Student: The target is a DUF3168 domain-containing protein from Bifidobacterium: MLSIETTLVQFLNRQPELTGIPVSTDVPPQRPERFVTVERVGGDETPFTDHPMLAIQCWGTSRMQASFLAQRVKTLLERATRIPAVARVRIESTLNDPLDEHTPRYQITAELTVHKHM

The starting minibinder is: SAADEFIDRLYEKEQEVVAQGPKNYEGAIKAMLAVLKKFAEEEIEDEEEREKKWKWALLIARSIKEYFAAQ

In silico complex, binder last:
Amino acid sequence: MLSIETTLVQFLNRQPELTGIPVSTDVPPQRPERFVTVERVGGDETPFTDHPMLAIQCWGTSRMQASFLAQRVKTLLERATRIPAVARVRIESTLNDPLDEHTPRYQITAELTVHKHM
Amino acid sequence: SAADEFIDRLYEKEQEVVAQGPKNYEGAIKAMLAVLKKFAEEEIEDEEEREKKWKWALLIARSIKEYFAAQ
């Protein structure tokens, strides 16, 4: 059974708007100019549903590039309800979150509602 | 949105059904689905979203039934 992180990564990598912009759960060892990472950072469960809180980080070569990528990814996240297991995507925040002063990055925080396979 | 609110309402109803326990879960599920169906028909204007959310409610209802039937 695939994690929600892997499921979302696969979904995003299929989107034509992200052609040439890889999506992964880990930061690639050789960082592309633009890329997206997906990490679960919290969320509650019930016996039937999961509510993962995801940090979706959009990396670019400049603040403007990272911000533009984040806006594009937010639009694509609304499509994630096309995944049968995903009932809802709620964007909690979008913020400038550079890794350090030389590594531009925006972070989207999103809560999904996901069916747990039982 | 109404579709988002549907998910919040489903979550609340799910918790109510589970709290009633194994004796009455089938009746509680039927009541939950009736309320949610009415909400979906009245408030979710987009047909695609309405159908998707309703299928989700049916999936949750089945999961609750299986959970209690295994008890």

Tutor: All structures here, and the binding outcomes drawn from them, are computed rather than measured.

Student: Are the binder swaps I7F and W56E likely to strengthen binding?

Tutor: No, they probably weaken it. They put an aromatic ring in helix 1 and replace one in helix 3 with an acid. The binder has no reliable placement on the target before or after, so contacts cannot explain the loss. The starting design remains our template, the best design so far.

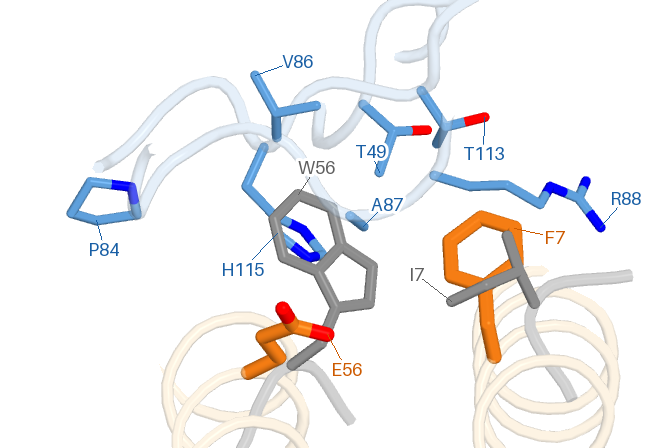
Binder swaps W56E and I7F, with old side chains in gray, new ones in orange, and target residues including T49, A87, R88 and H115 in blue. Dashes in these pictures mark polar contacts in a single prediction; the text follows the consensus of the predictions, so the two can differ.

Student: Does I7D with S63W improve recognition of the target?

Tutor: No, predicted recognition worsens. A hydrophobic side chain in helix 1 becomes charged, and a small serine in helix 3 becomes very bulky. Neither version docks convincingly, so the cause is unclear and the template stays.

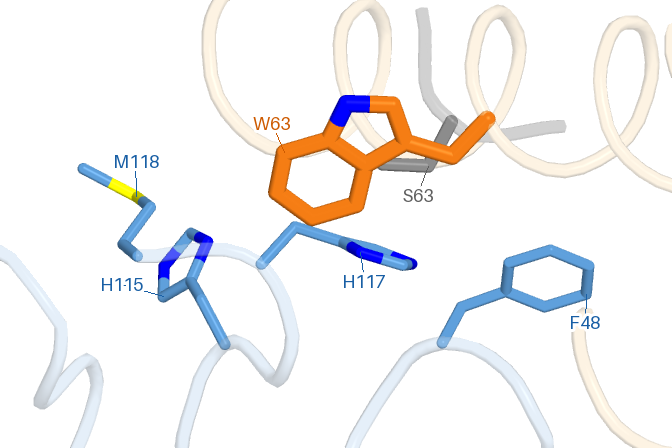
Binder swap S63W with target residues F48, H115, H117 and M118.

Student: What is the predicted effect of I7T with E49N?

Tutor: Decline. Threonine makes binder position 7 smaller and more polar, while asparagine removes a charge from helix 3. There is still no trustworthy interface to interpret, and both swaps are dropped.

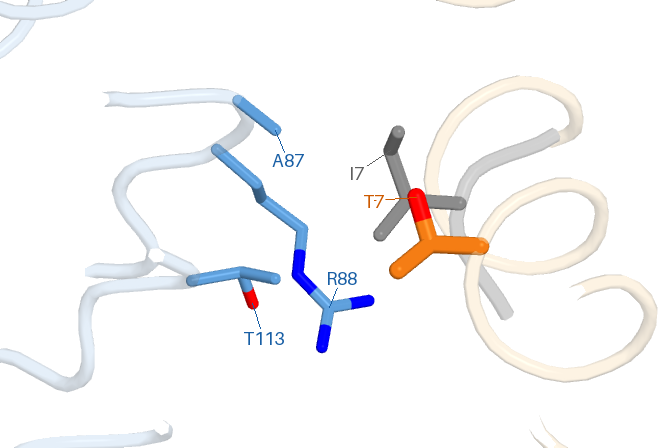
Binder swap I7T with target residues A87, R88 and T113.

Student: Do I7K and E14D make this a better binder?

Tutor: No, a worse one, as modelled. Helix 1 gains a positive charge, and one of its acidic side chains gets shorter. With the binding mode unresolved, I can't blame either swap, and neither is kept.

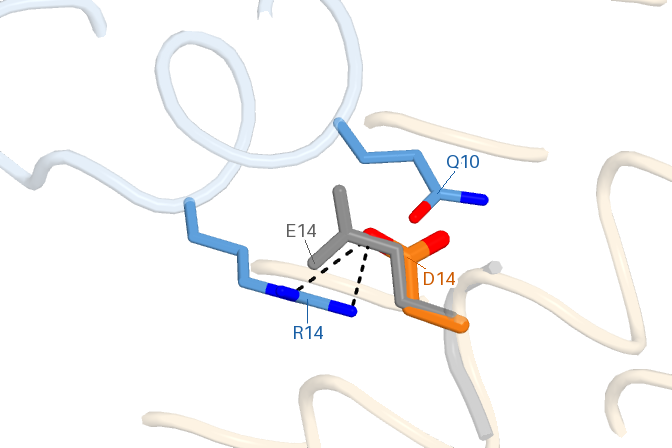
Binder swap E14D, with the old binder laid onto the new pose, and target residues Q10 and R14.

Student: I need a binder at least as good as the template. Does the variant with K52R and K53R clear that bar?

Tutor: No, it is predicted to fall short. Both helix 3 positions stay positive but take on arginine's broader head group. The binder still finds no definite seat on the target, so we keep the starting design.

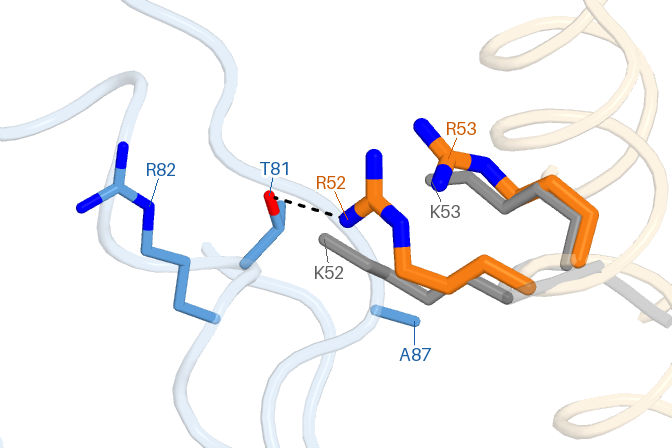
Binder swaps K52R and K53R with target residues T81, R82 and A87.

Student: Is Y11S with L59E likely to strengthen binding?

Tutor: No, it is probably neutral. Where the template has no dependable contacts, the variant's S11 just grazes target T46, and its E59 brushes target H115. Such light touches may be too little to matter, and the template is unchanged.

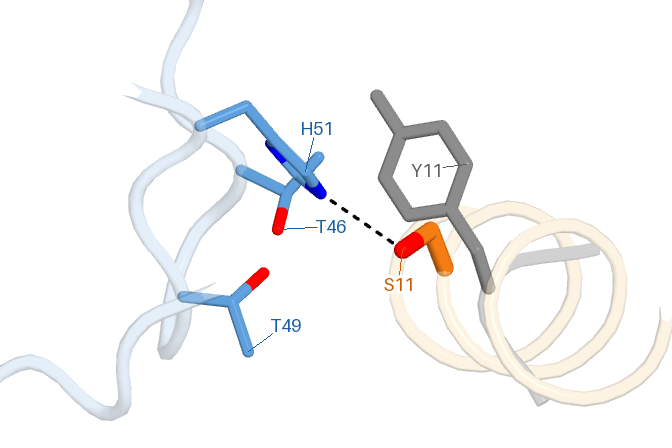
Binder swap Y11S with target residues T46, T49 and H51.

Student: Do D4S and K52T confer better recognition?

Tutor: No, predicted recognition is about the same. Small hydroxyl side chains replace an acid in helix 1 and a base in helix 3, and the binder's placement remains uncertain. Neither swap carries forward.

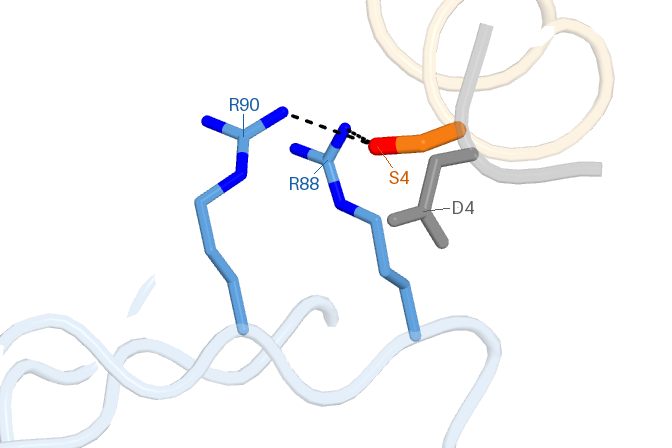
Binder swap D4S with target residues R88 and R90.

Student: Give me a verdict on the computed effect of W56F with S63D.

Tutor: Improvement. The binder now takes a well-defined position. On helix 3, its F56 nestles against target T49, A87, T113, V114 and H115, while its D63 lies against target F48 and hydrogen-bonds to H115.

Phenylalanine may fit this patch of target strands better than the larger tryptophan, and aspartate is a good acceptor for a histidine's hydrogen bond. The swaps arrive together, so neither gets sole credit. This variant becomes the template.

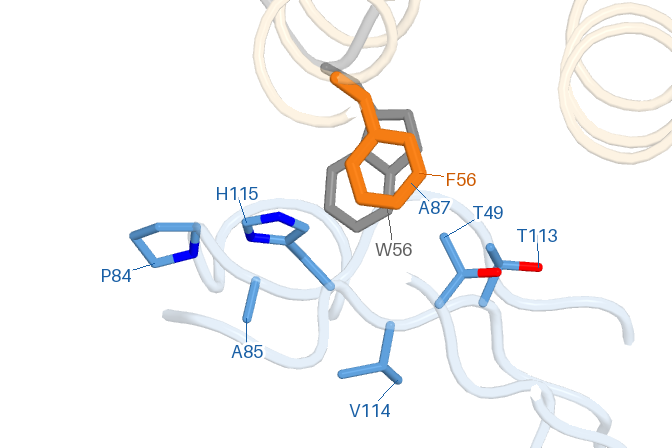
Binder swap W56F with target residues including T49, A87, T113, V114 and H115.

Student: Do F56L and I60Y make it a better binder?

Tutor: No, the prediction is a worse one. In the template, binder F56 covers the patch around target A87 and V114, and binder I60 rests on target F48 and T49. The variant loses that clear docking. Leucine may cover too little, or tyrosine may crowd the interface, so the template stands.

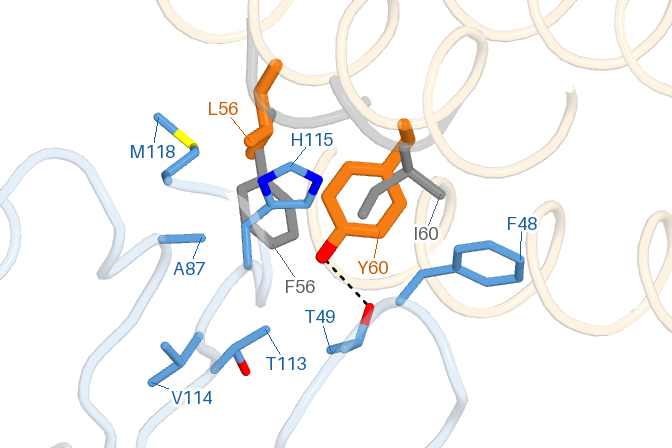
Binder swaps F56L and I60Y with target residues including F48, T49, A87 and H115.

Student: Does the variant with E14G and Y67I at least match the template?

Tutor: No, it is predicted to fall far short. In the template, binder E14 hydrogen-bonds to target T46, and both it and binder Y67 lean on target F48. After the swaps, no reliable arrangement remains. Glycine removes a side chain and tends to loosen a helix, which could explain the drop, though Y67I may contribute. Both are discarded.

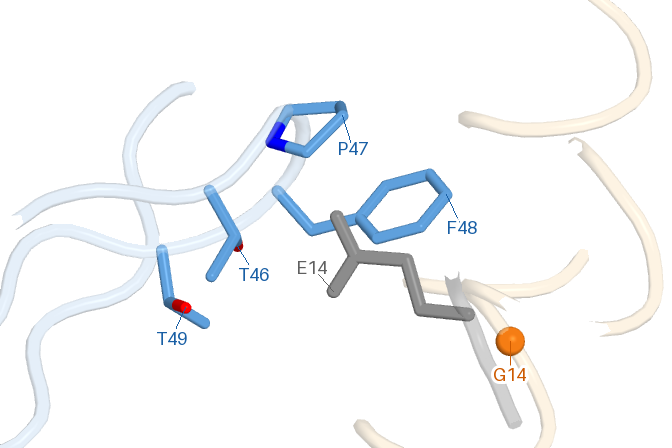
Binder swap E14G with target residues T46, P47, F48 and T49.

Student: Are F56I and R62Y likely to strengthen binding?

Tutor: No, they probably weaken it, and the docking becomes uncertain again. Binder R62 has no consistent target contact to lose, so suspicion falls on removing the F56 ring from target T49, A87 and their neighbors. That agrees with the F56L variant, although neither tests this position alone. We keep the template.

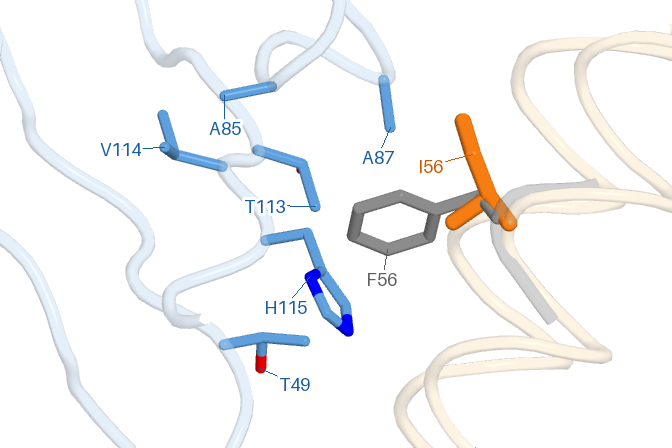
Binder swap F56I with target residues including T49, A87, V114 and H115.

Student: Does L at position 7 and V at 52, that is I7L with K52V, improve recognition?

Tutor: Yes, predicted recognition improves. Binder I7 touches target R88 and T113, whereas L7 keeps only R88. Binder K52 hydrogen-bonds to the target backbone at T81, I83, P84 and V86, whereas V52 sits against T81 and A87. Elsewhere, binder F56 picks up target A85, while binder D4 loses its contacts with target R88 and binder D8 its salt bridge there.

With so much lost, the contacts don't readily explain the gain. Perhaps a compact nonpolar side chain is cheaper to bury than lysine's charge. Both swaps enter the template.

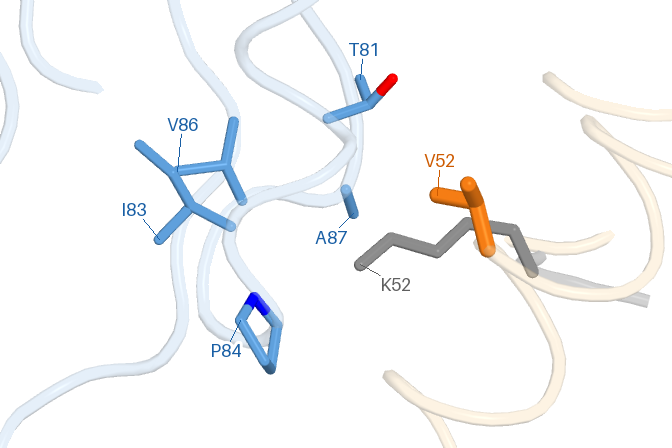
Binder swap K52V with target residues T81, I83, P84, V86 and A87.

Student: What is expected from K65E with A70S?

Tutor: Improvement. Neither helix 3 position holds a lasting contact with the target, before or after, and binder F56 gives up target A85. The contacts offer no explanation, though reversing a charge could act indirectly through the binder's electrostatics. This variant is the new template.

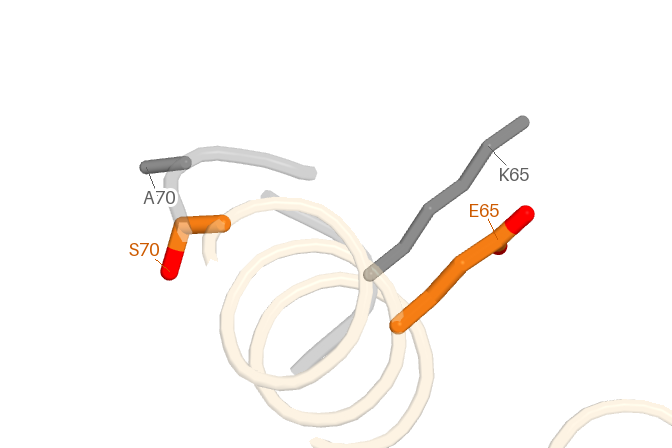
Binder swaps K65E and A70S, with no target residue close enough to be drawn.

Student: Do I29F and Y67L make a better binder?

Tutor: Yes, they are predicted to. Binder position 29, in helix 2, makes no regular target contact as either residue. Binder Y67 rests on target F48, while L67 only skims it, so added contact is not the explanation. The binder's own helices may fit together better, but that is a guess. Both swaps carry forward.

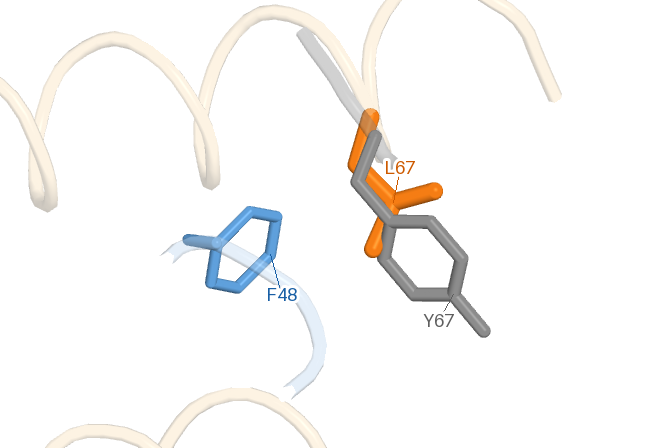
Binder swap Y67L with target residue F48.

Student: Is the variant with L59E and L67E at least as good as this template?

Tutor: No, it falls far below it in the predictions. Binder E59 meets target H115, as L59 does, and binder E67 presses on target F48 more than L67 does. Binder E14 even gains hydrogen bonds to target T49 and the F48 backbone, and binder F56 regains target A85. However, binder E48 loses its salt bridge to target R82.

That loss may matter, as may the cost of stripping water from acids placed against rings. L59E also appears in an earlier neutral variant, but that template has no settled interface to spoil. Neither swap is kept.

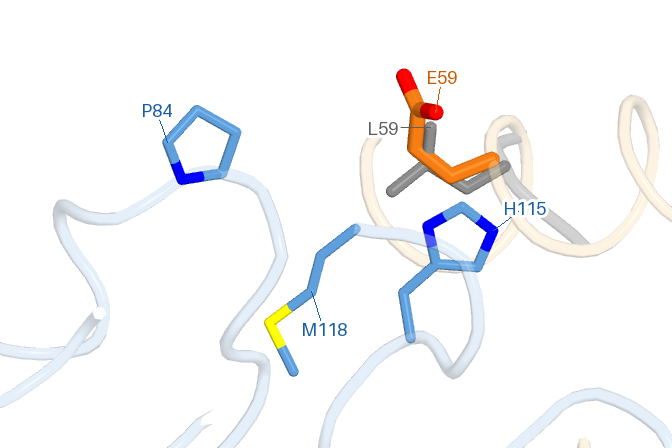
Binder swap L59E with target residues P84, H115 and M118.

Student: Is V52I with I60V likely to strengthen binding?

Tutor: No, it probably weakens it. Binder position 52 grows by a carbon and still touches target T81 and A87, while position 60 shrinks by one and still touches target F48. The salt bridge from binder E48 to target R82 disappears again, suggesting that small size changes can disturb the fit nearby. The template stays.

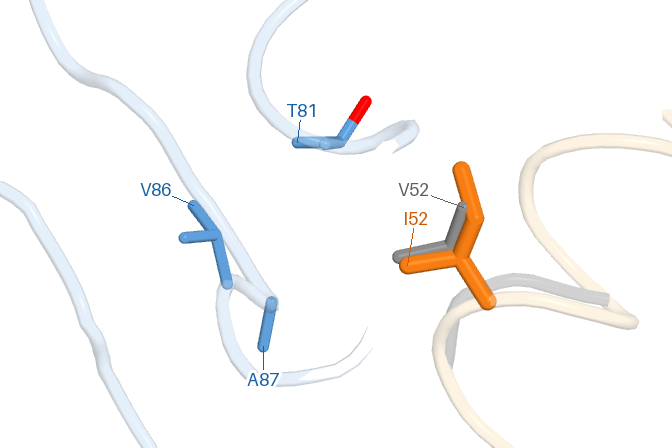
Binder swap V52I with target residues T81, V86 and A87.

Student: Which design comes out best overall?

Tutor: The current template, carrying I7L, I29F, K52V, W56F, S63D, K65E, Y67L and A70S. It is predicted to bind far better than the start, with a confidently modelled interface.

Its sequence is: SAADEFLDRLYEKEQEVVAQGPKNYEGAFKAMLAVLKKFAEEEIEDEEEREVKWKFALLIARDIEELFASQ

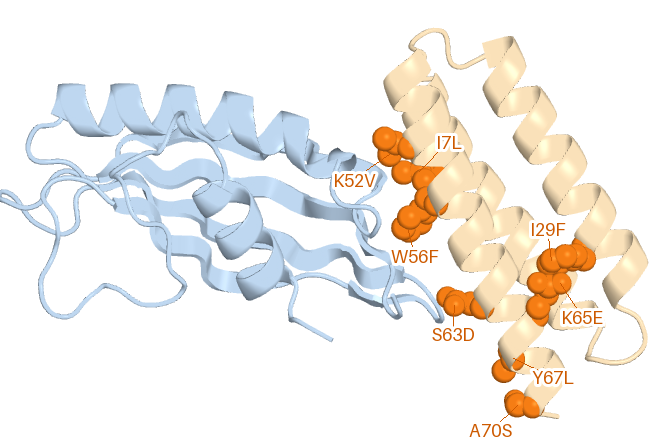
The whole final complex, with the target in pale blue, the binder in pale orange, and side chains that differ from the start as orange spheres.

Student: So what does this target want from a binder?

Tutor: The predictions favor a mostly nonpolar helix 3 face, centered on a phenylalanine at binder position 56 against target T49, A87, T113, V114 and H115. Around it, a compact binder V52 meets target T81 and A87, binder L59 meets target H115, and binder D63 hydrogen-bonds to that histidine. Target F48 is surrounded by binder I60, I64 and D63, along with E14 and V18 from helix 1. That helix also lays L7 on target R88 and Y11 on target T46.

Polar contacts complete the modelled interface. Binder D4 forms salt bridges with target R88 and R90, binder E48 pairs with target R82, and binder K53 hydrogen-bonds to the backbone of target A87.

Because the swaps come in pairs, rules for single positions are inferences, and some gains may arise away from the interface. Still, the predictions disfavor variants that trade the binder's F56 for an aliphatic residue, resize I60, put glycine at 14, or turn both L59 and L67 into acids. They favor keeping the nonpolar center closely fitted, with acids where the target offers an arginine or a hydrogen bond.